Side-chain changes in a minibinder against an actinomycete VOC family protein

The target was a VOC family protein from Actinomycetes, or possibly one domain of it: MADHDAEHAGRARLSHLGFYVRDLDRQAEFYKKVFRLVETDRGVSGAGDPIVFLTGDSSEHHQLVLTAGLPADAERTWLNQVSFRVASLHDLQAFAGWLTECGVTPSATVSHGNAWSIYFPDPEGNNVEVYASSPWYVPQPFREPIDLTRPTQELLDETFASVKNNGEFAPIDTWTEQLDRRLATAESAS

The starting design was a minibinder of 65 residues: SDAERLLRRLLRDGDIFVYLREERRDGSIFIYIIDRDETVYDFDIYYEDGELRFEVNVRRFEDRR

Computed backbone of the complex, before any changes:
């Protein structure tokens, strides 16, 4: 019984991220409106900075944490990007329409081959990404412009055409099976 | 229907190279299949008047770059 009681710690999973903002209320309202997030709590951090907690998923008290205190002379926070995922290319196209309704202008709409993405700034100029996964793998980085106003089927064809002749192209399931083996090896080696 | 039988045959026996399934918010399902001969199958699965419908468009892949 004792040898069955010991268990190694499982792999931790990324849960949420937080970043400093200059104008907490403006930033919180943007993320709540654009992503339909709910503010679950707000308060003051241990360092004395106002803080807001946001989620779009009831299994997480928060997915996004915004903390006031970004200095006035900083251009923007040091986080390179914040990325959100939608379930499909069709949903990504709908999200593009929603951004227009919110008065948000994308800085880019692109294919990464293994995903399609919309990039746009938040009110403080931070880079935000919304993406959907494709059924394909190509090595990253990979980036080509796309027009999300076209029919879903045409975008699928265009994306496949852009990746199918890459020497390292694979269907995503093939690549994922190989990655699963690598993940299993890394876990057992510890 | 012929489309439903084709889908079941492709999933069972097809030499599928690419498979994508999207469930839409209205409950309809879109399935995009490319076989290794680059034949493309666009399936639409939906309810119409209380009946489940399967439709397919079968075509050759077109490179439009």
């Amino acid at each position: 019984m004792a040898d069955h009681d010991a268990e190694h710690a499982g792999r931790a999973r990324l849960s949420h991220l937080g970043f400093y903002v200059r104008d907490l209320d403006r930033q919180a309202e943007f993320y709540k409106k654009v992503f339909r997030l709910v503010e679950t709590d707000r308060g003051v951090s241990g360092a004395g900075d106002p803080i807001v907690f946001l989620t779009g998923d009831s299994s997480e008290h928060h997915q996004l944490v915004l903390t006031a205190g970004l200095p006035a002379d900083a251009e923007r926070t040091w986080l390179n990007q914040v990325s959100f995922r939608v379930a499909s290319l069709h949903d990504l196209q709908a999200f593009a329409g929603w951004l227009t309704e919110c008065g948000v202008t994308p800085s880019a709409t692109v294919s990464h081959g293994n995903a399609w993405s919309i990039y746009f700034p938040d009110p403080e100029g931070n880079n935000v990404e919304v993406y959907a996964s494709s059924p394909w793998y190509v090595p990253q980085p990979f980036r080509e412009p796309i027009d999300l106003t076209r029919p879903t089927q045409e975008l699928l064809d265009e994306t496949f055409a852009s990746v199918k002749n890459n020497g390292e192209f694979a269907p995503i399931d093939t690549w994922t099976e190989q990655l699963d083996r690598r993940l299993a090896t890394a876990e057992s080696a510890s | 229907s012929d489309a439903e039988r084709l889908l079941r045959r492709l999933l069972r026996d097809g030499d599928i190279f690419v498979y994508l399934r999207e469930e839409r918010r209205d409950g309809s399902i879109f399935i995009y299949i490319i076989d290794r001969d680059e034949t493309v199958y666009d399936f639409d699965i939906y309810y119409e008047d209380g009946e489940l419908r399967f439709e397919v468009n079968v075509r050759r892949f077109e490179d439009r770059r």

The site comprised the target's Ser88, Leu89 and His90, a hydrophobic patch of Trp116, Pro135 and Trp136, a helix bearing Leu156, Asp157, Phe160 and Ala161, and the loop residues Lys164, Phe169 and Pro171. The binder met it with a β-sheet and a C-terminal loop. Nothing here was measured; every structure and outcome was computed. Each candidate was made from the current lead, initially the starting design, and compared with it.

The first candidate was F61W/E62D. Binder Phe61 had rested against target Asp157, Phe160, Ala161 and Lys164, while Glu62 only grazed Asp157. When the pair was introduced, predicted binding declined. Trp61 kept the same partners, Asp62 had no lasting contact, and binder Arg25 came near target Arg36. That repulsion or the bulkier ring may have been responsible.

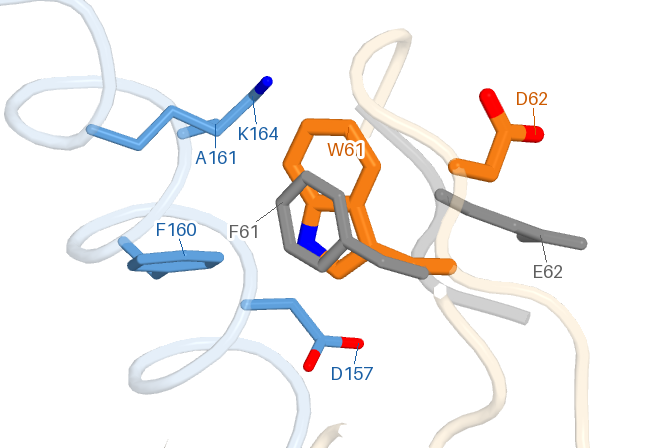
F61W/E62D beside target Asp157, Phe160, Ala161 and Lys164, with old side chains gray, new ones orange and target residues blue. These views use one predicted model apiece and draw its polar contacts as dashes; the description keeps to bonds found in a majority of the models.

In R25Q/F30A/R65K, binder Arg25 had lacked a steady partner, Phe30 had touched target Leu156, and Arg65 had hydrogen-bonded to the backbone of target Ala161. There was reason to expect weaker binding from this combination. The binder could not be placed reliably, so contacts offered no explanation, although removing the ring at position 30 plausibly cost hydrophobic packing.

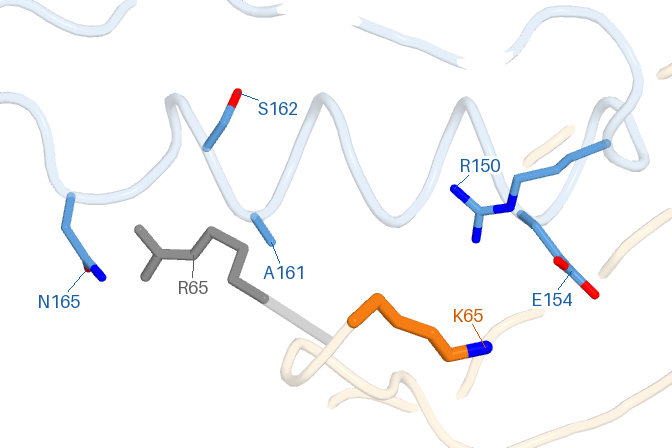
R65K with target Arg150, Glu154, Ala161, Ser162 and Asn165.

L20Y changed a leucine in the binder's first strand that had touched target Pro135. The model expected binding to rise sharply, and this candidate became the current lead. Tyr20 lay against target Trp116, Pro135 and Leu156 and hydrogen-bonded to the backbone of Leu89, while binder Glu22 gained packing and a backbone hydrogen bond with target His90. The ring probably filled a hydrophobic recess, with its hydroxyl reaching a polar backbone group.

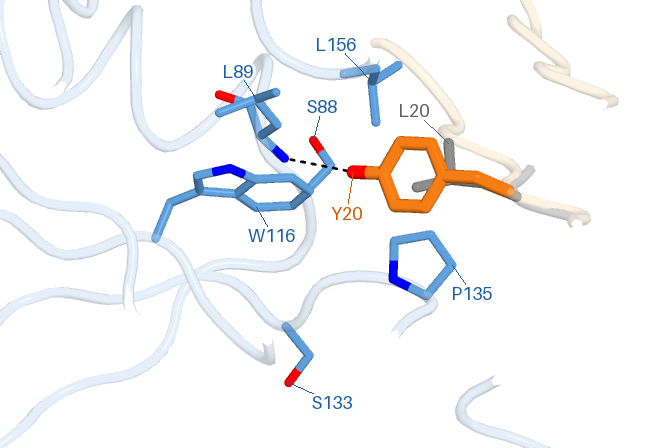
L20Y among target Leu89, Trp116, Pro135 and Leu156.

Y20E/E38Q replaced that tyrosine together with binder Glu38, which had formed a salt bridge with target Lys164. With these changes, the binder was predicted to grip the target far less well. No dependable bound structure emerged. A carboxylate in hydrophobic surroundings and the loss of a charge pair could both have contributed.

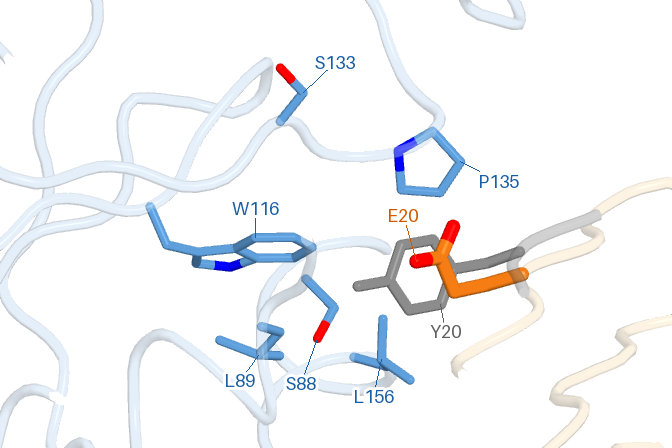
Y20E with target Leu89, Trp116, Pro135 and Leu156.

F17L removed a binder ring that had lain against target Phe160 and Phe169. The variant was expected to bind on par with the current lead and was not retained. Leu17 touched only Phe160, which suggested that the contact with Phe169 was dispensable.

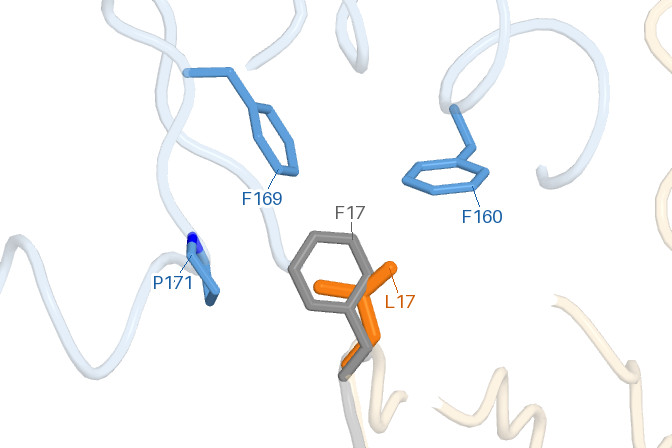
F17L beside target Phe160, Phe169 and Pro171.

E22D/R59N altered two charged binder residues. Glu22 had touched target Ser88 and His90 and hydrogen-bonded to the backbone of Leu89 and His90, while Arg59 had paired with target Asp157. When both changes were introduced, predicted binding held steady, and the lead stood. Asp22 bonded to Ser88 and the His90 backbone. Asn59 made no lasting contact, but binder Arg64 took over the salt bridge, perhaps compensating.

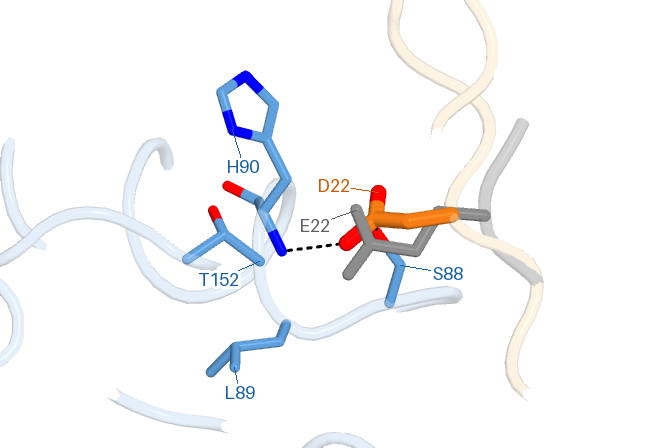
E22D near target Ser88, Leu89, His90 and Thr152.

V18I/Y19V/R24N lay along the binder's first strand, where Val18 had touched target Pro135, Trp136 and Phe160, Tyr19 had grazed Pro135, and Arg24 had leaned on His90. For this set, the model expected binding to fall. Ile18 traded Phe160 for target Pro171, Val19 remained marginal, and Asn24 scarcely reached His90. Either the shifted packing or the shorter side chain at position 24 might explain the loss.

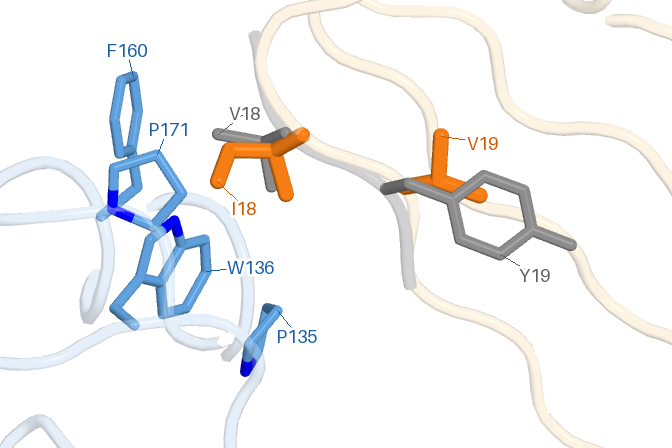
V18I/Y19V with target Pro135, Trp136, Phe160 and Pro171.

Y20F/E22I/D63N changed the two binder residues bonded to the target backbone around Leu89, along with Asp63, which had touched target Ala161. With this trio, the modelled grip was much poorer. Phe20 still lay against target Trp116, Pro135 and Leu156 and added Ser134, and Ile22 still met Ser88 and His90, but their hydrogen bonds were gone. Asn63 only brushed Ala161. Packing apparently could not replace those bonds, though no single change was isolated.

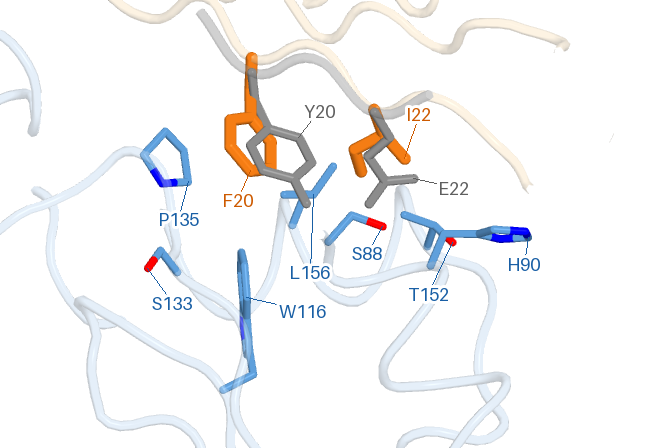
Y20F/E22I among target Ser88, His90, Trp116, Pro135 and Leu156.

R64L changed a binder loop residue that had no steady partner in the current lead. The variant was predicted to bind about as well and was set aside. Leu64 likewise stayed clear of the target, so its hydrophobic surface presumably had nothing to bury against.

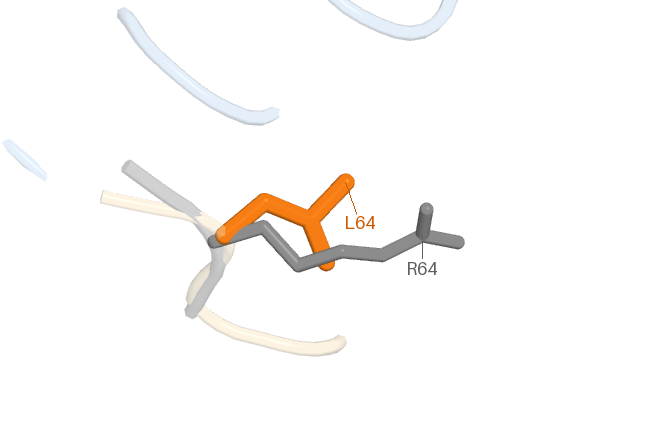
R64L, with no target residue close enough to be drawn.

Y20L/E38K/R59Y replaced binder Tyr20, from the recess beside target Trp116, and the binder's salt-bridge partners for target Lys164 and Asp157. When these changes entered the lead, predicted binding declined steeply. No trustworthy arrangement was found. Leucine presumably surrendered the tyrosine's gains, and Lys38 may have been repelled by Lys164.

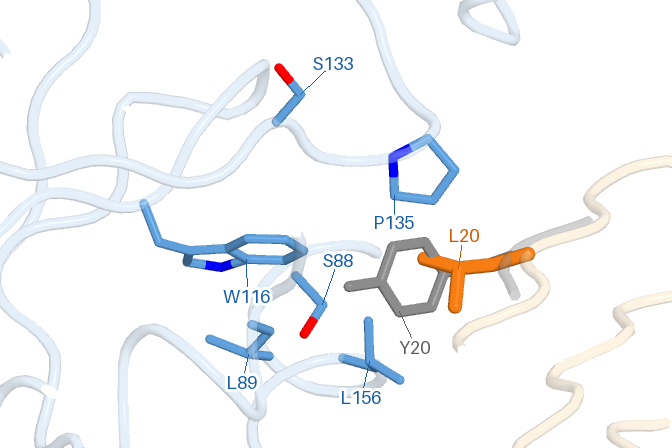
Y20L with target Leu89, Trp116, Pro135 and Leu156.

Y20L/I34F paired the same reversion with a change at binder Ile34, which had touched target Phe160. There was reason to expect far weaker binding. The binder's placement was again uncertain. Losing the tyrosine could have sufficed, so the effect of the larger residue at position 34 remained unknown.

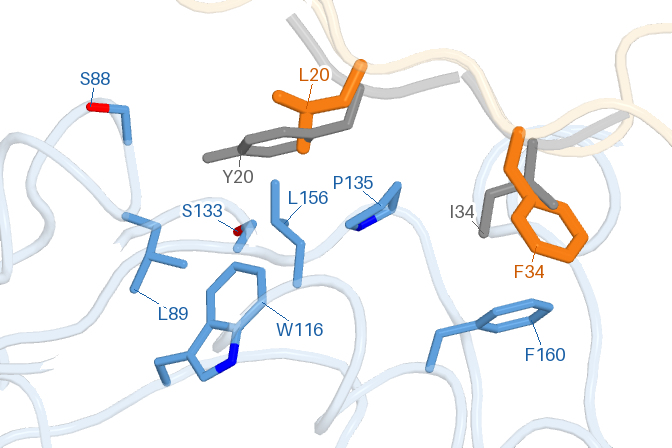
Y20L/I34F with target Leu89, Trp116, Pro135, Leu156 and Phe160.

Y20E alone exchanged the ring lying against target Trp116, Pro135 and Leu156 for an acid. The model expected binding to fall a long way. Glu20 hardly reached Pro135, and binder Glu22 lost both backbone hydrogen bonds and its packing against target His90, although binder Arg24 gained a bond to that histidine. Tyr20 thus appeared both to fill the recess and to hold its neighbour in position.

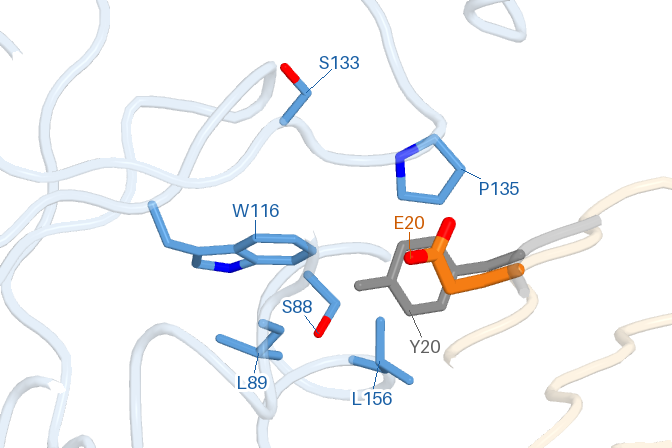
Y20E among target Ser88, Leu89, Trp116, Pro135 and Leu156.

I34P put proline into the binder's second strand, where isoleucine had met target Phe160. With it, the binder was predicted to hold the target less firmly. Pro34 still touched Phe160, but binder Glu38 and Phe61 both lost target Lys164. The backbone of binder Glu62 gained a bond to target Asp157, while binder Arg64 approached the like-charged target Arg150. Proline lacks the amide hydrogen used in strand pairing and may have distorted the sheet.

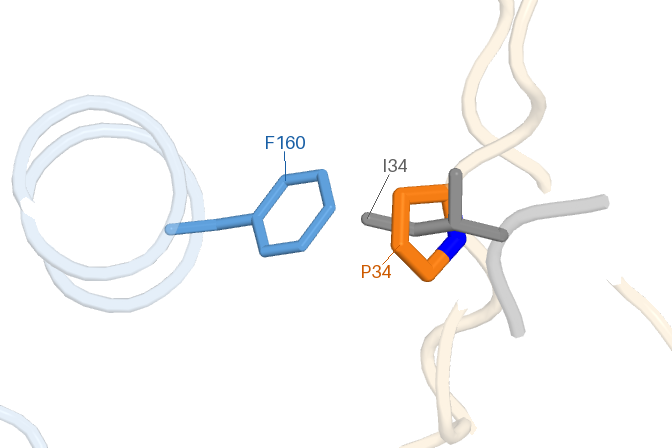
I34P beside target Phe160.

In T39I/D63L, binder Thr39 had made no steady contact and Asp63 had rested on target Ala161. The variant was expected to bind more strongly and became the current lead. Ile39 stayed off the target, Leu63 grazed target Lys164, and binder Arg65 picked up target Ser162, as it also had in poorer candidates. These contacts did not explain the gain; a steadier strand or the removal of a charge were possibilities.

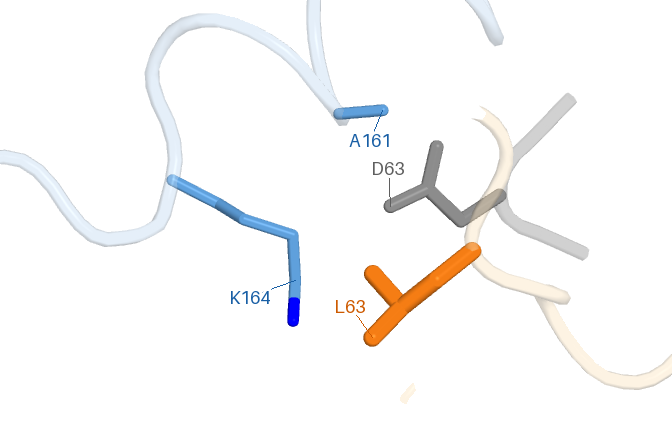
D63L near target Ala161 and Lys164.

V18A/L63D shortened binder Val18, then touching target Pro135 and Trp136, and restored aspartate where Leu63 had grazed target Lys164. When the pair was introduced, computed binding declined. Ala18 kept only Trp136, and Asp63 returned to target Ala161. Binder Phe17 lost target Pro171, and binder Arg65 lost a salt bridge with target Glu144. Thinner packing or the restored charge may have been the cause.

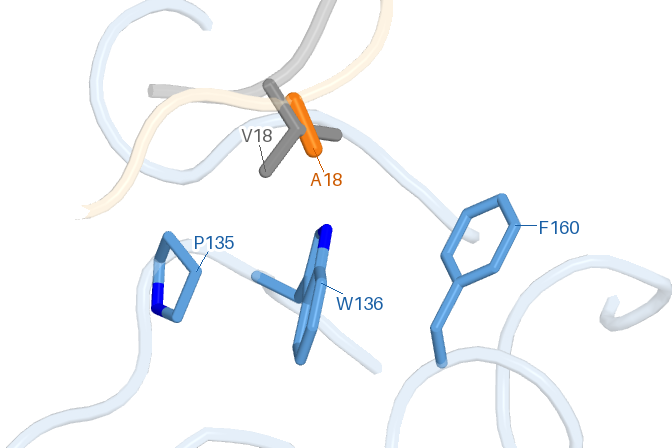
V18A with target Pro135, Trp136 and Phe160.

I16L/F17L/V18A changed three consecutive binder residues. Ile16 had lacked a steady contact, Phe17 had touched target Phe160, Phe169 and Pro171, and Val18 had touched Pro135 and Trp136. There was reason to expect stronger binding, and this candidate became the current lead. Leu16 brushed Pro171, Ala18 kept Trp136, and Leu17 met Phe160 while its backbone hydrogen-bonded to Trp136. Binder Glu38 also reached Phe160, although Arg65 lost target Glu144 and Ser162. Since F17L alone had been neutral and V18A had appeared in a poorer candidate, the benefit seemed to depend on context, perhaps because smaller side chains together let the strand approach more closely.

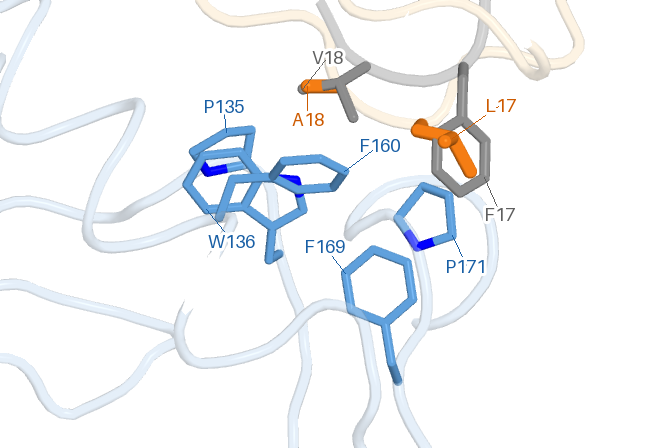
F17L/V18A among target Pro135, Trp136, Phe160, Phe169 and Pro171.

R36E/Y47R changed binder Arg36 and Tyr47, neither of which had a steady target partner. The model expected binding to hold, and the lead was kept. Neither new residue engaged the target, which probably explained why the altered charges mattered little.

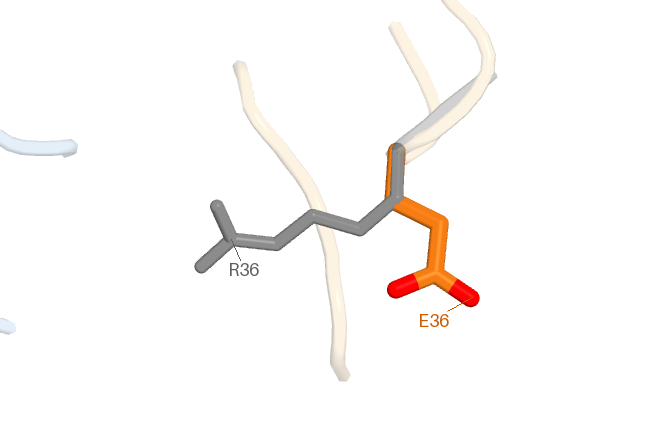
Binder change R36E, with no target residue close enough to be drawn.

The best design overall carried I16L/F17L/V18A/L20Y/T39I/D63L. Its interface was modelled with confidence, and it was predicted to bind far better than the starting design.

Its sequence was: SDAERLLRRLLRDGDLLAYYREERRDGSIFIYIIDRDEIVYDFDIYYEDGELRFEVNVRRFELRR

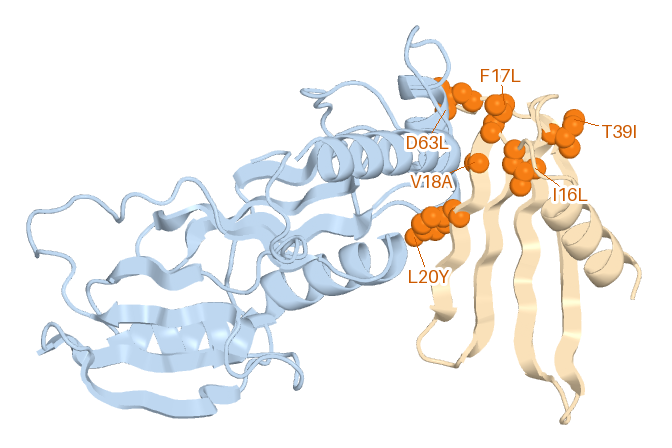
The final complex, with the target pale blue, the binder pale orange and side chains that differ from the start as orange spheres.

Above all, the predictions favored tyrosine at binder position 20, with its ring against target Trp116, Pro135 and Leu156 and a hydrogen bond to the Leu89 backbone. Beside it they favored a hydrogen-bonding acid at position 22, where glutamate was retained and aspartate seemed tolerated, with binder Arg24 reaching target His90. Leucine at 17 and alanine at 18, introduced together with leucine at 16, suited the surface around target Trp136 and Phe160.

The target's helix was covered by hydrophobic binder residues, with Phe30 and Tyr32 on Leu156, Ile34 and Phe61 on Phe160, and Leu63, which arrived with Ile39, on Ala161. Binder Tyr32 and Arg59 supplied polar partners for target Asp157, as Glu38 did for target Lys164, although their individual worth was not established. The predictions argued most clearly against leucine or glutamate at position 20 and proline at 34. Less directly, they discouraged removing the hydrogen bonds at 20 and 22 together, trimming Phe30 or enlarging Phe61, while changes confined to residues off the interface brought no expected gain.